The target, a DUF982 domain-containing protein from Phyllobacteriaceae, poses a problem of mixed chemistry. Its site sets leucine, methionine and isoleucine among acids, bases and amides, so a binder has to cover greasy side chains while accommodating their polar neighbours.

Target sequence: MDRLQFFMPVRLVVGSDEIVTEIYSVDQALDFLQAWPVGRQGPVYRTTLKACTAAMIDQVTAEDARRSFMAFSRMTGLLSRDATIPPAPDPDAWTRPAAK

Starting design, a 90-residue minibinder: LLARRRSRRRIRRNLRRFAERQKRNVDDEDDKTAIDLIMKAQDLYGDGLADEALSAANNAKDFITKKGVTNEVILQLYLAIHIAIVKALQ

Computed backbone of the complex, before any changes:
């Protein structure tokens, strides 16, 4: 059983092409956060990074980390509103964080 | 005891993967050195050597402070390892 898998993926809209990217785990969320621009690493980013690393050391659950990542995605304008948008065709699309 | 040992190995594996990815993402040599010192503490923690891991984590903290490392991912990696070590000592 994967302790770091999300019960439900977080769906992001990334880039000017509005491609939907799905984040399925704490590991994938951390990959996204590691690529996030240094100039946009404010308090919500830091809280989310803390929650995700806390999950890696069993201090919180993967769901706790997912909630923090959802809040980060909402505040930065990345959160998908439309669950009917197909998954991104490019598996690396989520490695290009939005400039917003 | 066995469950604790499996948990430490899993946590070490997760932190190592994260740390190695971050080391590839940074260009600053002080950032790379900070990550290496943190990974040393991680290795000692994973081996169950919590007192030695704490000493290594303190060395990493001292380096971070002296050089003024401000990279948020590195700082959070340090904090996560420090918390894991302190928990193991309790």
């Amino acid at each position: 059983m994967d302790r770091l898998q999300f019960f439900m993926p977080v769906r992001l809209v990334v880039g000017s092409d509005e491609i939907v990217t799905e984040i399925y785990s704490v590991d994938q969320a951390l990959d996204f956060l590691q690529a996030w621009p240094v100039g946009r690493q404010g308090p919500v980013y830091r809280t989310t990074l803390k929650a995700c690393t806390a999950a890696m050391i069993d201090q919180v659950t993967a769901e706790d980390a997912r909630r923090s990542f959802m809040a980060f995605s909402r505040m930065t304008g990345l959160l998908s509103r439309d669950a009917t948008i197909p998954p991104a065709p490019d598996p690396d699309a989520w490695t290009r964080p939005a400039a917003k | 005891l066995l469950a604790r040992r499996r948990s430490r190995r899993r946590i070490r594996r997760n932190l190592r993967r994260f740390a190695e990815r971050q080391k590839r993402n940074v260009d600053d040599e002080d950032d790379k050195t900070a990550i290496d010192l943190i990974m040393k503490a991680q290795d000692l923690y994973g081996d169950g050597l919590a007192d030695e891991a704490l000493s290594a984590a303190n060395n990493a903290k001292d380096f971070i402070t002296k050089k003024g490392v401000t990279n948020e991912v590195i700082l959070q990696l340090y904090l996560a390892i420090h918390i894991a070590i302190v928990k193991a000592l309790q």

Every structure here, and every verdict on whether an edit helps or harms binding, is computed rather than measured. The binder meets the site with helices 1 and 4. Each candidate edits the binder and is compared with the parent sequence, the best design up to that point, which is replaced only when a candidate scores above it.

## Candidate 1: E72I

E72I, in helix 4, has a negative predicted effect. The glutamate rests against the target's Q41 and R46, whereas isoleucine turns to its Y45 and L49, and several helix 1 contacts rearrange. This position may suit a polar side chain better.

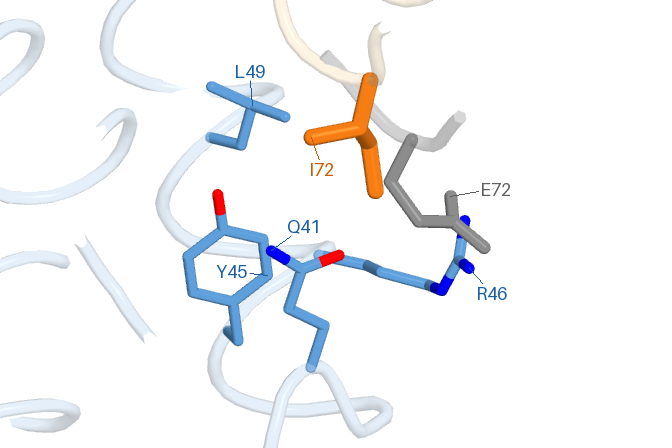
E72I beside target Q41, Y45, R46 and L49, with the old side chain gray, the new one orange and target residues blue. Dashes in these pictures mark polar contacts in a single prediction; the discussion ignores those that don't recur across predictions.

## Candidate 2: L49K and E72N

With L49K and E72N, the modelled interface improves, and both edits are carried forward. Binder position 49 lies in a loop and makes no lasting target contact either way. Asparagine 72 stays against the target's R46 and adds a hydrogen bond to its Q41, a plausible source of the gain, though the edits are not tested separately.

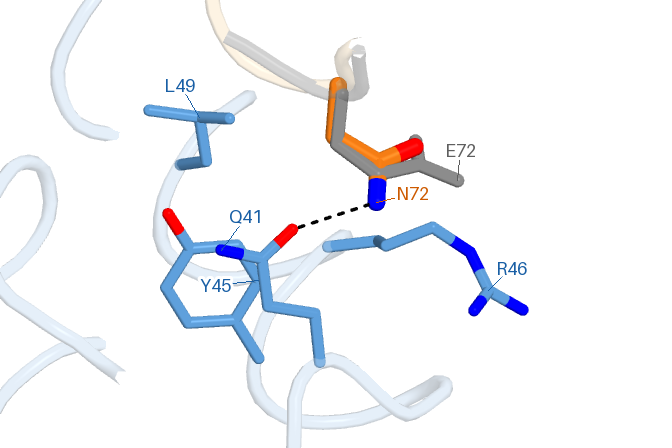
E72N with target Q41, Y45, R46 and L49.

## Candidate 3: A80E

A80E scores below the parent sequence. The helix 4 alanine touches target I57; glutamate instead reaches target T53 and A54 and forms a salt bridge with K50. Meanwhile, the binder's F18 and R21 lose hold of target Q34, so the new charge pair may come at the expense of fit elsewhere.

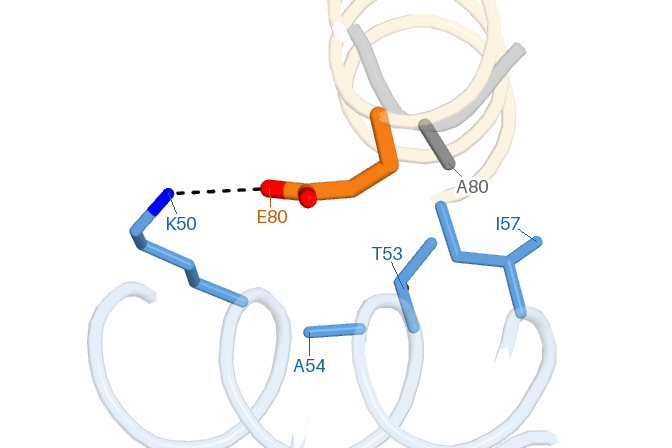
A80E with target K50, T53, A54 and I57.

## Candidate 4: L15D and A80M

Combining L15D with A80M gives a far poorer predicted binder, with no reliable placement on the target. In the parent sequence, L15 covers target M56 and I57 from helix 1, and A80 also meets that isoleucine. Burying a charge is costly and methionine needs more room than alanine, so either edit could be responsible.

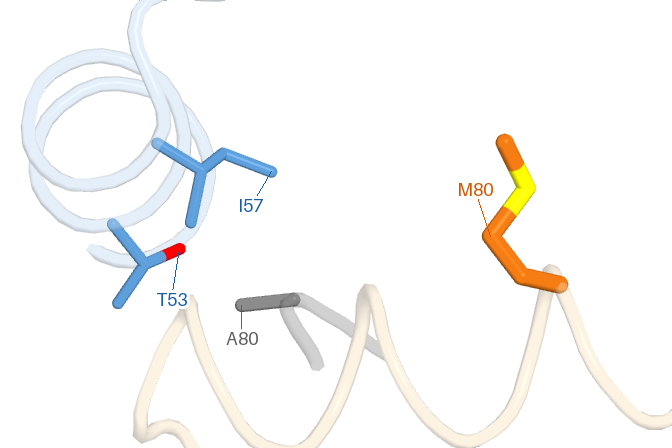
A80M, overlaid on the earlier design's pose, with target T53 and I57.

## Candidate 5: I11Y, A80H and I83Q

The predicted effect of I11Y, A80H and I83Q is strongly negative. All three original side chains gather around target I57, and without them no convincing complex emerges. Larger or more polar replacements probably spoil this nonpolar enclosure.

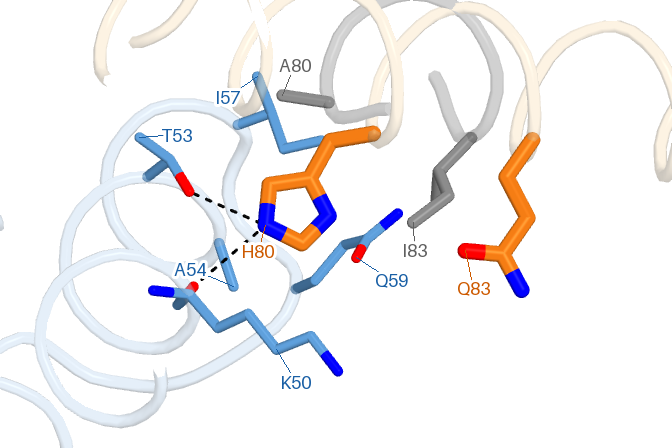
A80H and I83Q with target K50, T53, A54, I57 and Q59.

## Candidate 6: I11M and N72E

With I11M and N72E, the modelled interface deteriorates. Methionine extends from target I57 to M56 and D58, but the binder's neighbouring R10 loses its salt bridge to that aspartate. Glutamate 72 still touches target Q41, without the hydrogen bond. Touching more residues evidently does not guarantee a better fit.

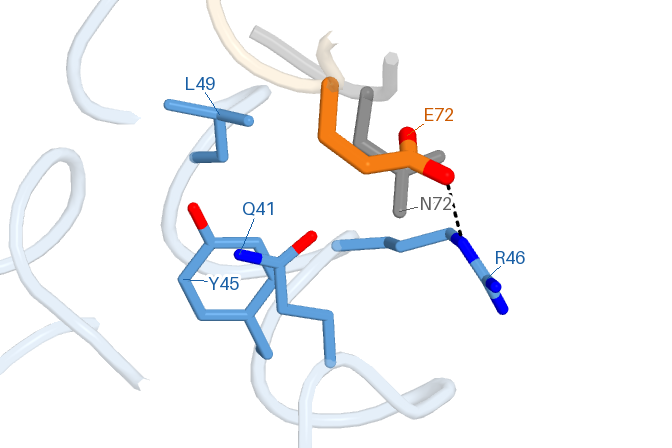
N72E with target Q41, Y45, R46 and L49.

## Candidate 7: R17F, R21Q and Q76K

Together, R17F, R21Q and Q76K score far below the parent sequence, leaving the binder's placement uncertain. The edits remove the arginines that pair with target D27 and D31, along with the glutamine that hydrogen-bonds to target T53. They may also bring a positive charge near target K50. These costs cannot be separated.

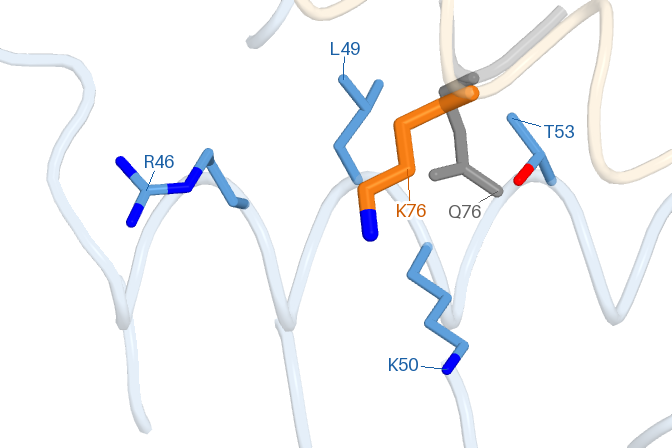
Q76K, overlaid on the earlier design's pose, with target R46, L49, K50 and T53.

## Candidate 8: F18N

F18N makes a much poorer predicted binder. The phenylalanine ring spans target L30, Q34, T53 and M56, and with asparagine there is no dependable docking. A small amide presumably cannot replace that broad hydrophobic surface.

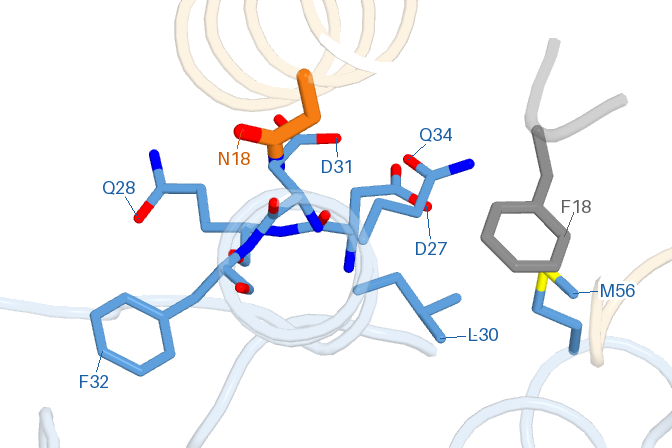
F18N, overlaid on the earlier design's pose, with target D27, Q28, L30, D31, F32, Q34 and M56.

## Candidate 9: Q76W

Q76W has a strongly negative predicted effect. Tryptophan keeps glutamine's contacts with target L49 and K50 but loses T53, hydrogen bond included. The binder's F18 and R21 also part from target Q34, suggesting that the bulky ring shifts how the whole binder sits.

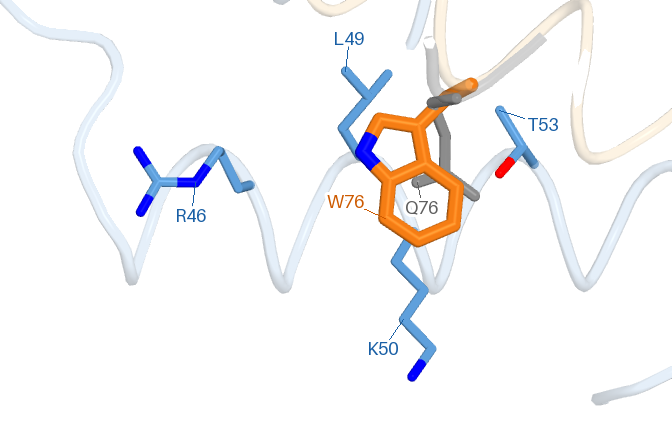
Q76W with target R46, L49, K50 and T53.

## Candidate 10: R10E and I83K

The pair R10E and I83K scores below the parent sequence. Arginine 10 pairs with target D58 while lying near the like-charged target R3; glutamate pairs with R3 instead. That looks sensible, but lysine 83 gives up isoleucine's contacts with target I57 and Q59, and helix 1 loses contacts with target Q34. These losses may outweigh any electrostatic relief.

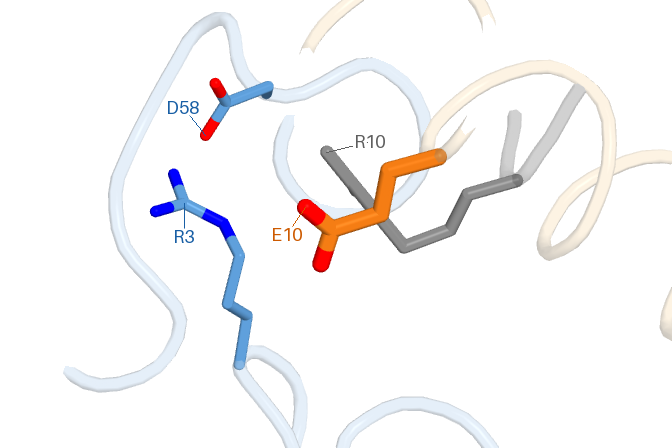
R10E with target R3 and D58.

## Candidate 11: F18Y, Q76Y and A84E

The modelled interface deteriorates with F18Y, Q76Y and A84E. Of phenylalanine's target partners, tyrosine 18 keeps only L30, while tyrosine 76 loses target T53. Glutamate 84 presses on target I57, which alanine only grazed. Poorly fitting rings and a charge against a nonpolar group could each contribute.

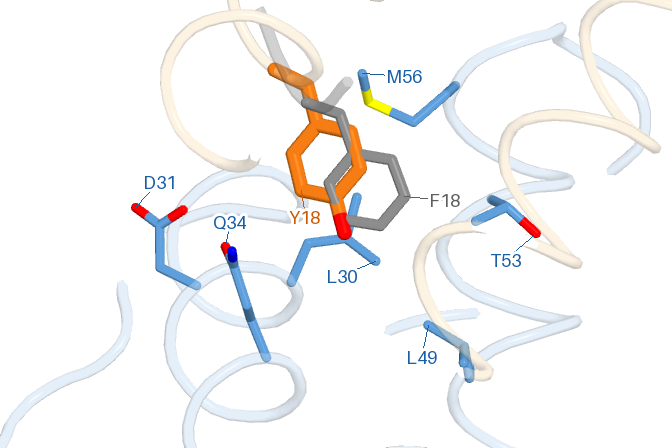
F18Y with target L30, D31, Q34, L49, T53 and M56.

## Candidate 12: Q76I

Q76I has a positive predicted effect and joins the parent sequence. Isoleucine gives up the hydrogen bond to target T53 yet still lies against that threonine and the target's L49 and K50. Unlike the aromatic replacements, its compact shape seems to fit all three, probably through their nonpolar carbons.

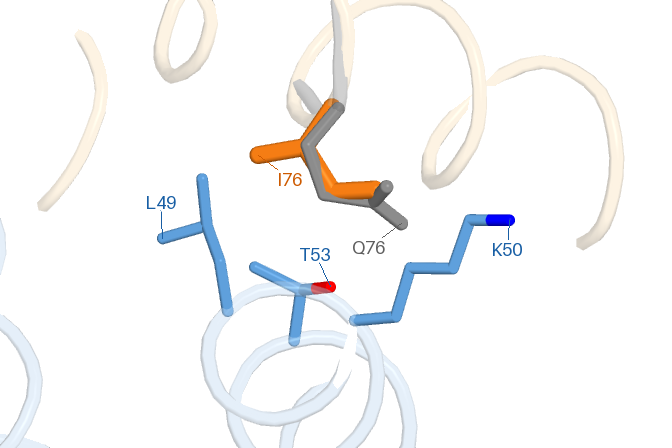
Q76I with target L49, K50 and T53.

## Candidate 13: V73L and I83Q

V73L with I83Q yields a far poorer predicted binder. Leucine 73 keeps valine's target partners, Q34 and L49, but glutamine 83 lets go of target I57. Hydrogen bonds from the binder's S7 and Q22 also vanish. Lost hydrophobic cover is one likely cause, though extra bulk at 73 could matter too.

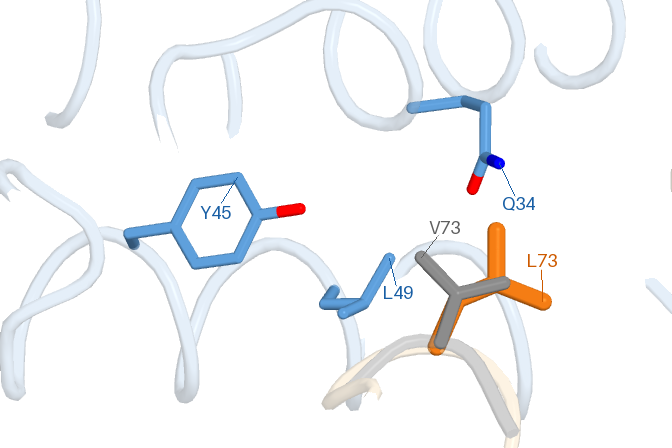
V73L with target Q34, Y45 and L49.

## Candidate 14: R10A, N14S and I83L

R10A, N14S and I83L together score far below the parent sequence. Alanine cannot keep the salt bridge to target D58, serine only brushes target M56 where asparagine sat against it, and leucine fails to hold target I57. Even a swap between isomers may lose a contact, although no single edit can be blamed here.

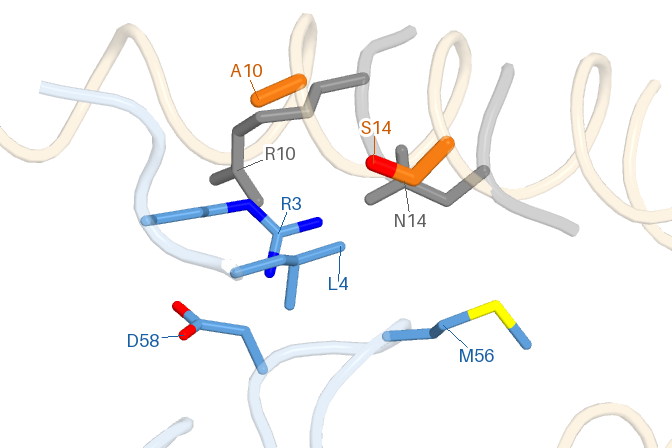
N14S and R10A with target R3, L4, M56 and D58.

## Candidate 15: N72K and I76L

With N72K and I76L, the modelled interface deteriorates sharply. Lysine loses the hydrogen bond to target Q41 and sits against the like-charged R46. Leucine retains target L49 and K50 but misses T53, hinting that branching matters at binder position 76.

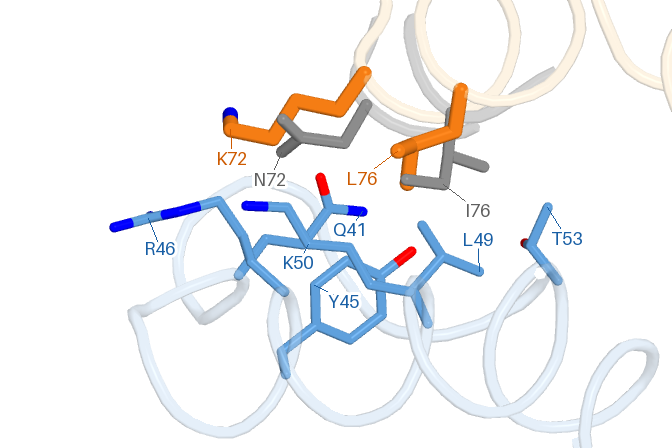
I76L and N72K with target Q41, Y45, R46, L49, K50 and T53.

## Candidate 16: N72E

On its own, N72E has a strongly negative predicted effect. Glutamate stays beside target R46 but drops the hydrogen bond to Q41, and the binder's S7, N14 and I83 lose their previous contacts. This isolates asparagine's advantage: a well-placed amide appears to be worth more than an opposite charge near the arginine.

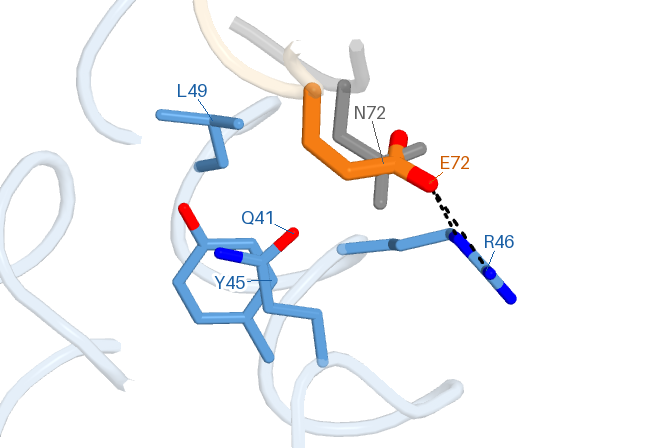
N72E with target Q41, Y45, R46 and L49.

## Candidate 17: S7E

S7E gives a poorer predicted binder. The helix 1 serine hydrogen-bonds to target D58, whereas glutamate brings a negative charge close to it and is probably repelled. The bond between binder Q22 and target Q34 also disappears.

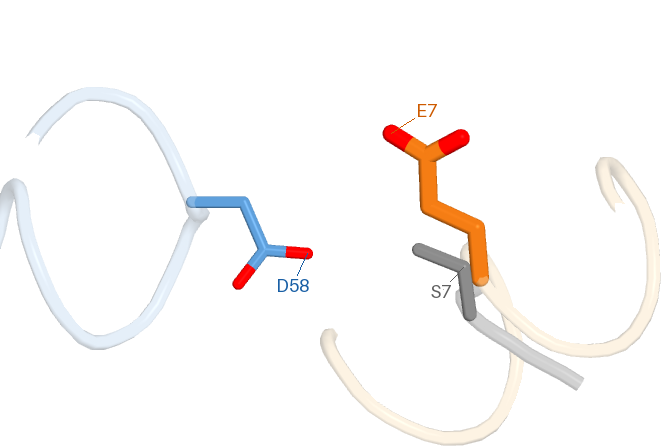
S7E with target D58.

## Candidate 18: L1S, Q22L and I76Q

L1S, Q22L and I76Q together score above the parent sequence, and all are kept. Position 1 has no lasting target contact before or after. Leucine 22 gives up the hydrogen bond to target Q34 and only skims it, while glutamine 76 restores the bond to target T53. The binder's N14, R21 and N25 gain contacts with target L4, D27 and Q34 respectively, and N72 leaves target R46. Since isoleucine 76 earlier scored above glutamine, the gain may come from the other edits or from the combination; the contacts do not settle this.

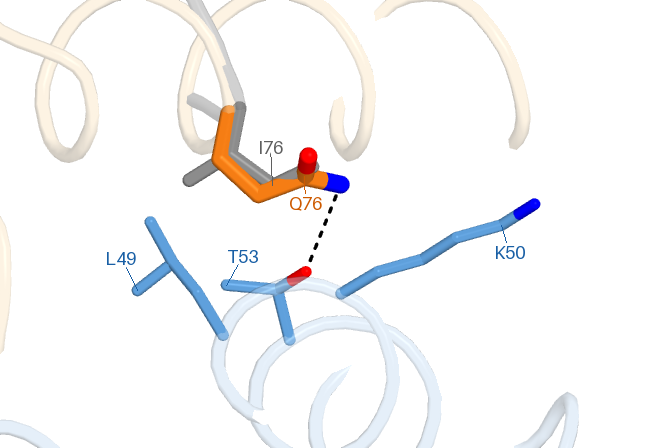
I76Q with target L49, K50 and T53.

## What the target asks of a binder

Candidate 18 is the best of the series and a far better predicted binder than the start, from which it differs by L1S, Q22L, L49K and E72N. Its interface is modelled with confidence.

Final sequence: SLARRRSRRRIRRNLRRFAERLKRNVDDEDDKTAIDLIMKAQDLYGDGKADEALSAANNAKDFITKKGVTNNVILQLYLAIHIAIVKALQ

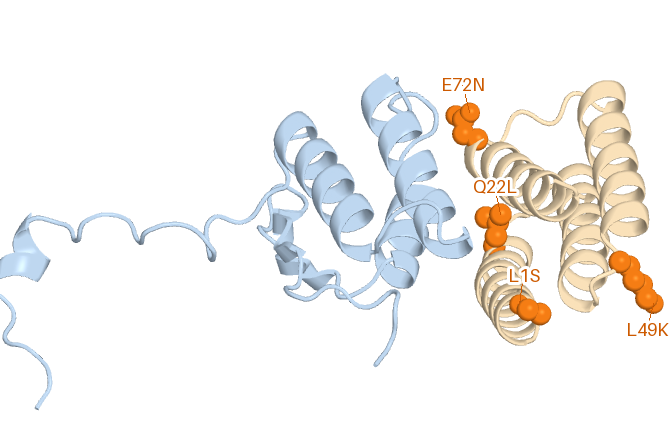
The final complex, with the target pale blue, the binder pale orange and side chains that differ from the start as orange spheres.

The predictions favor a hydrophobic centre, with the binder's F18 over target L30 and M56, and its I11, L15 and I83 around target I57. Alanine fares best among the residues tried at position 80. Around this centre, binder arginines 10, 17 and 21 pair with the target's D58, D27 and D31, and binder N14 hydrogen-bonds to the backbone of target M56. Apart from positions 18 and 80, the support for these comes from combined edits.

On helix 4, the predictions prefer asparagine at 72, bonded to target Q41, and a side chain at 76 that reaches target T53 as well as L49 and K50, as glutamine and isoleucine do. They argue against aromatic bulk at 76, charged residues at 72, polar replacements in the hydrophobic centre, and an acid at 7 beside target D58.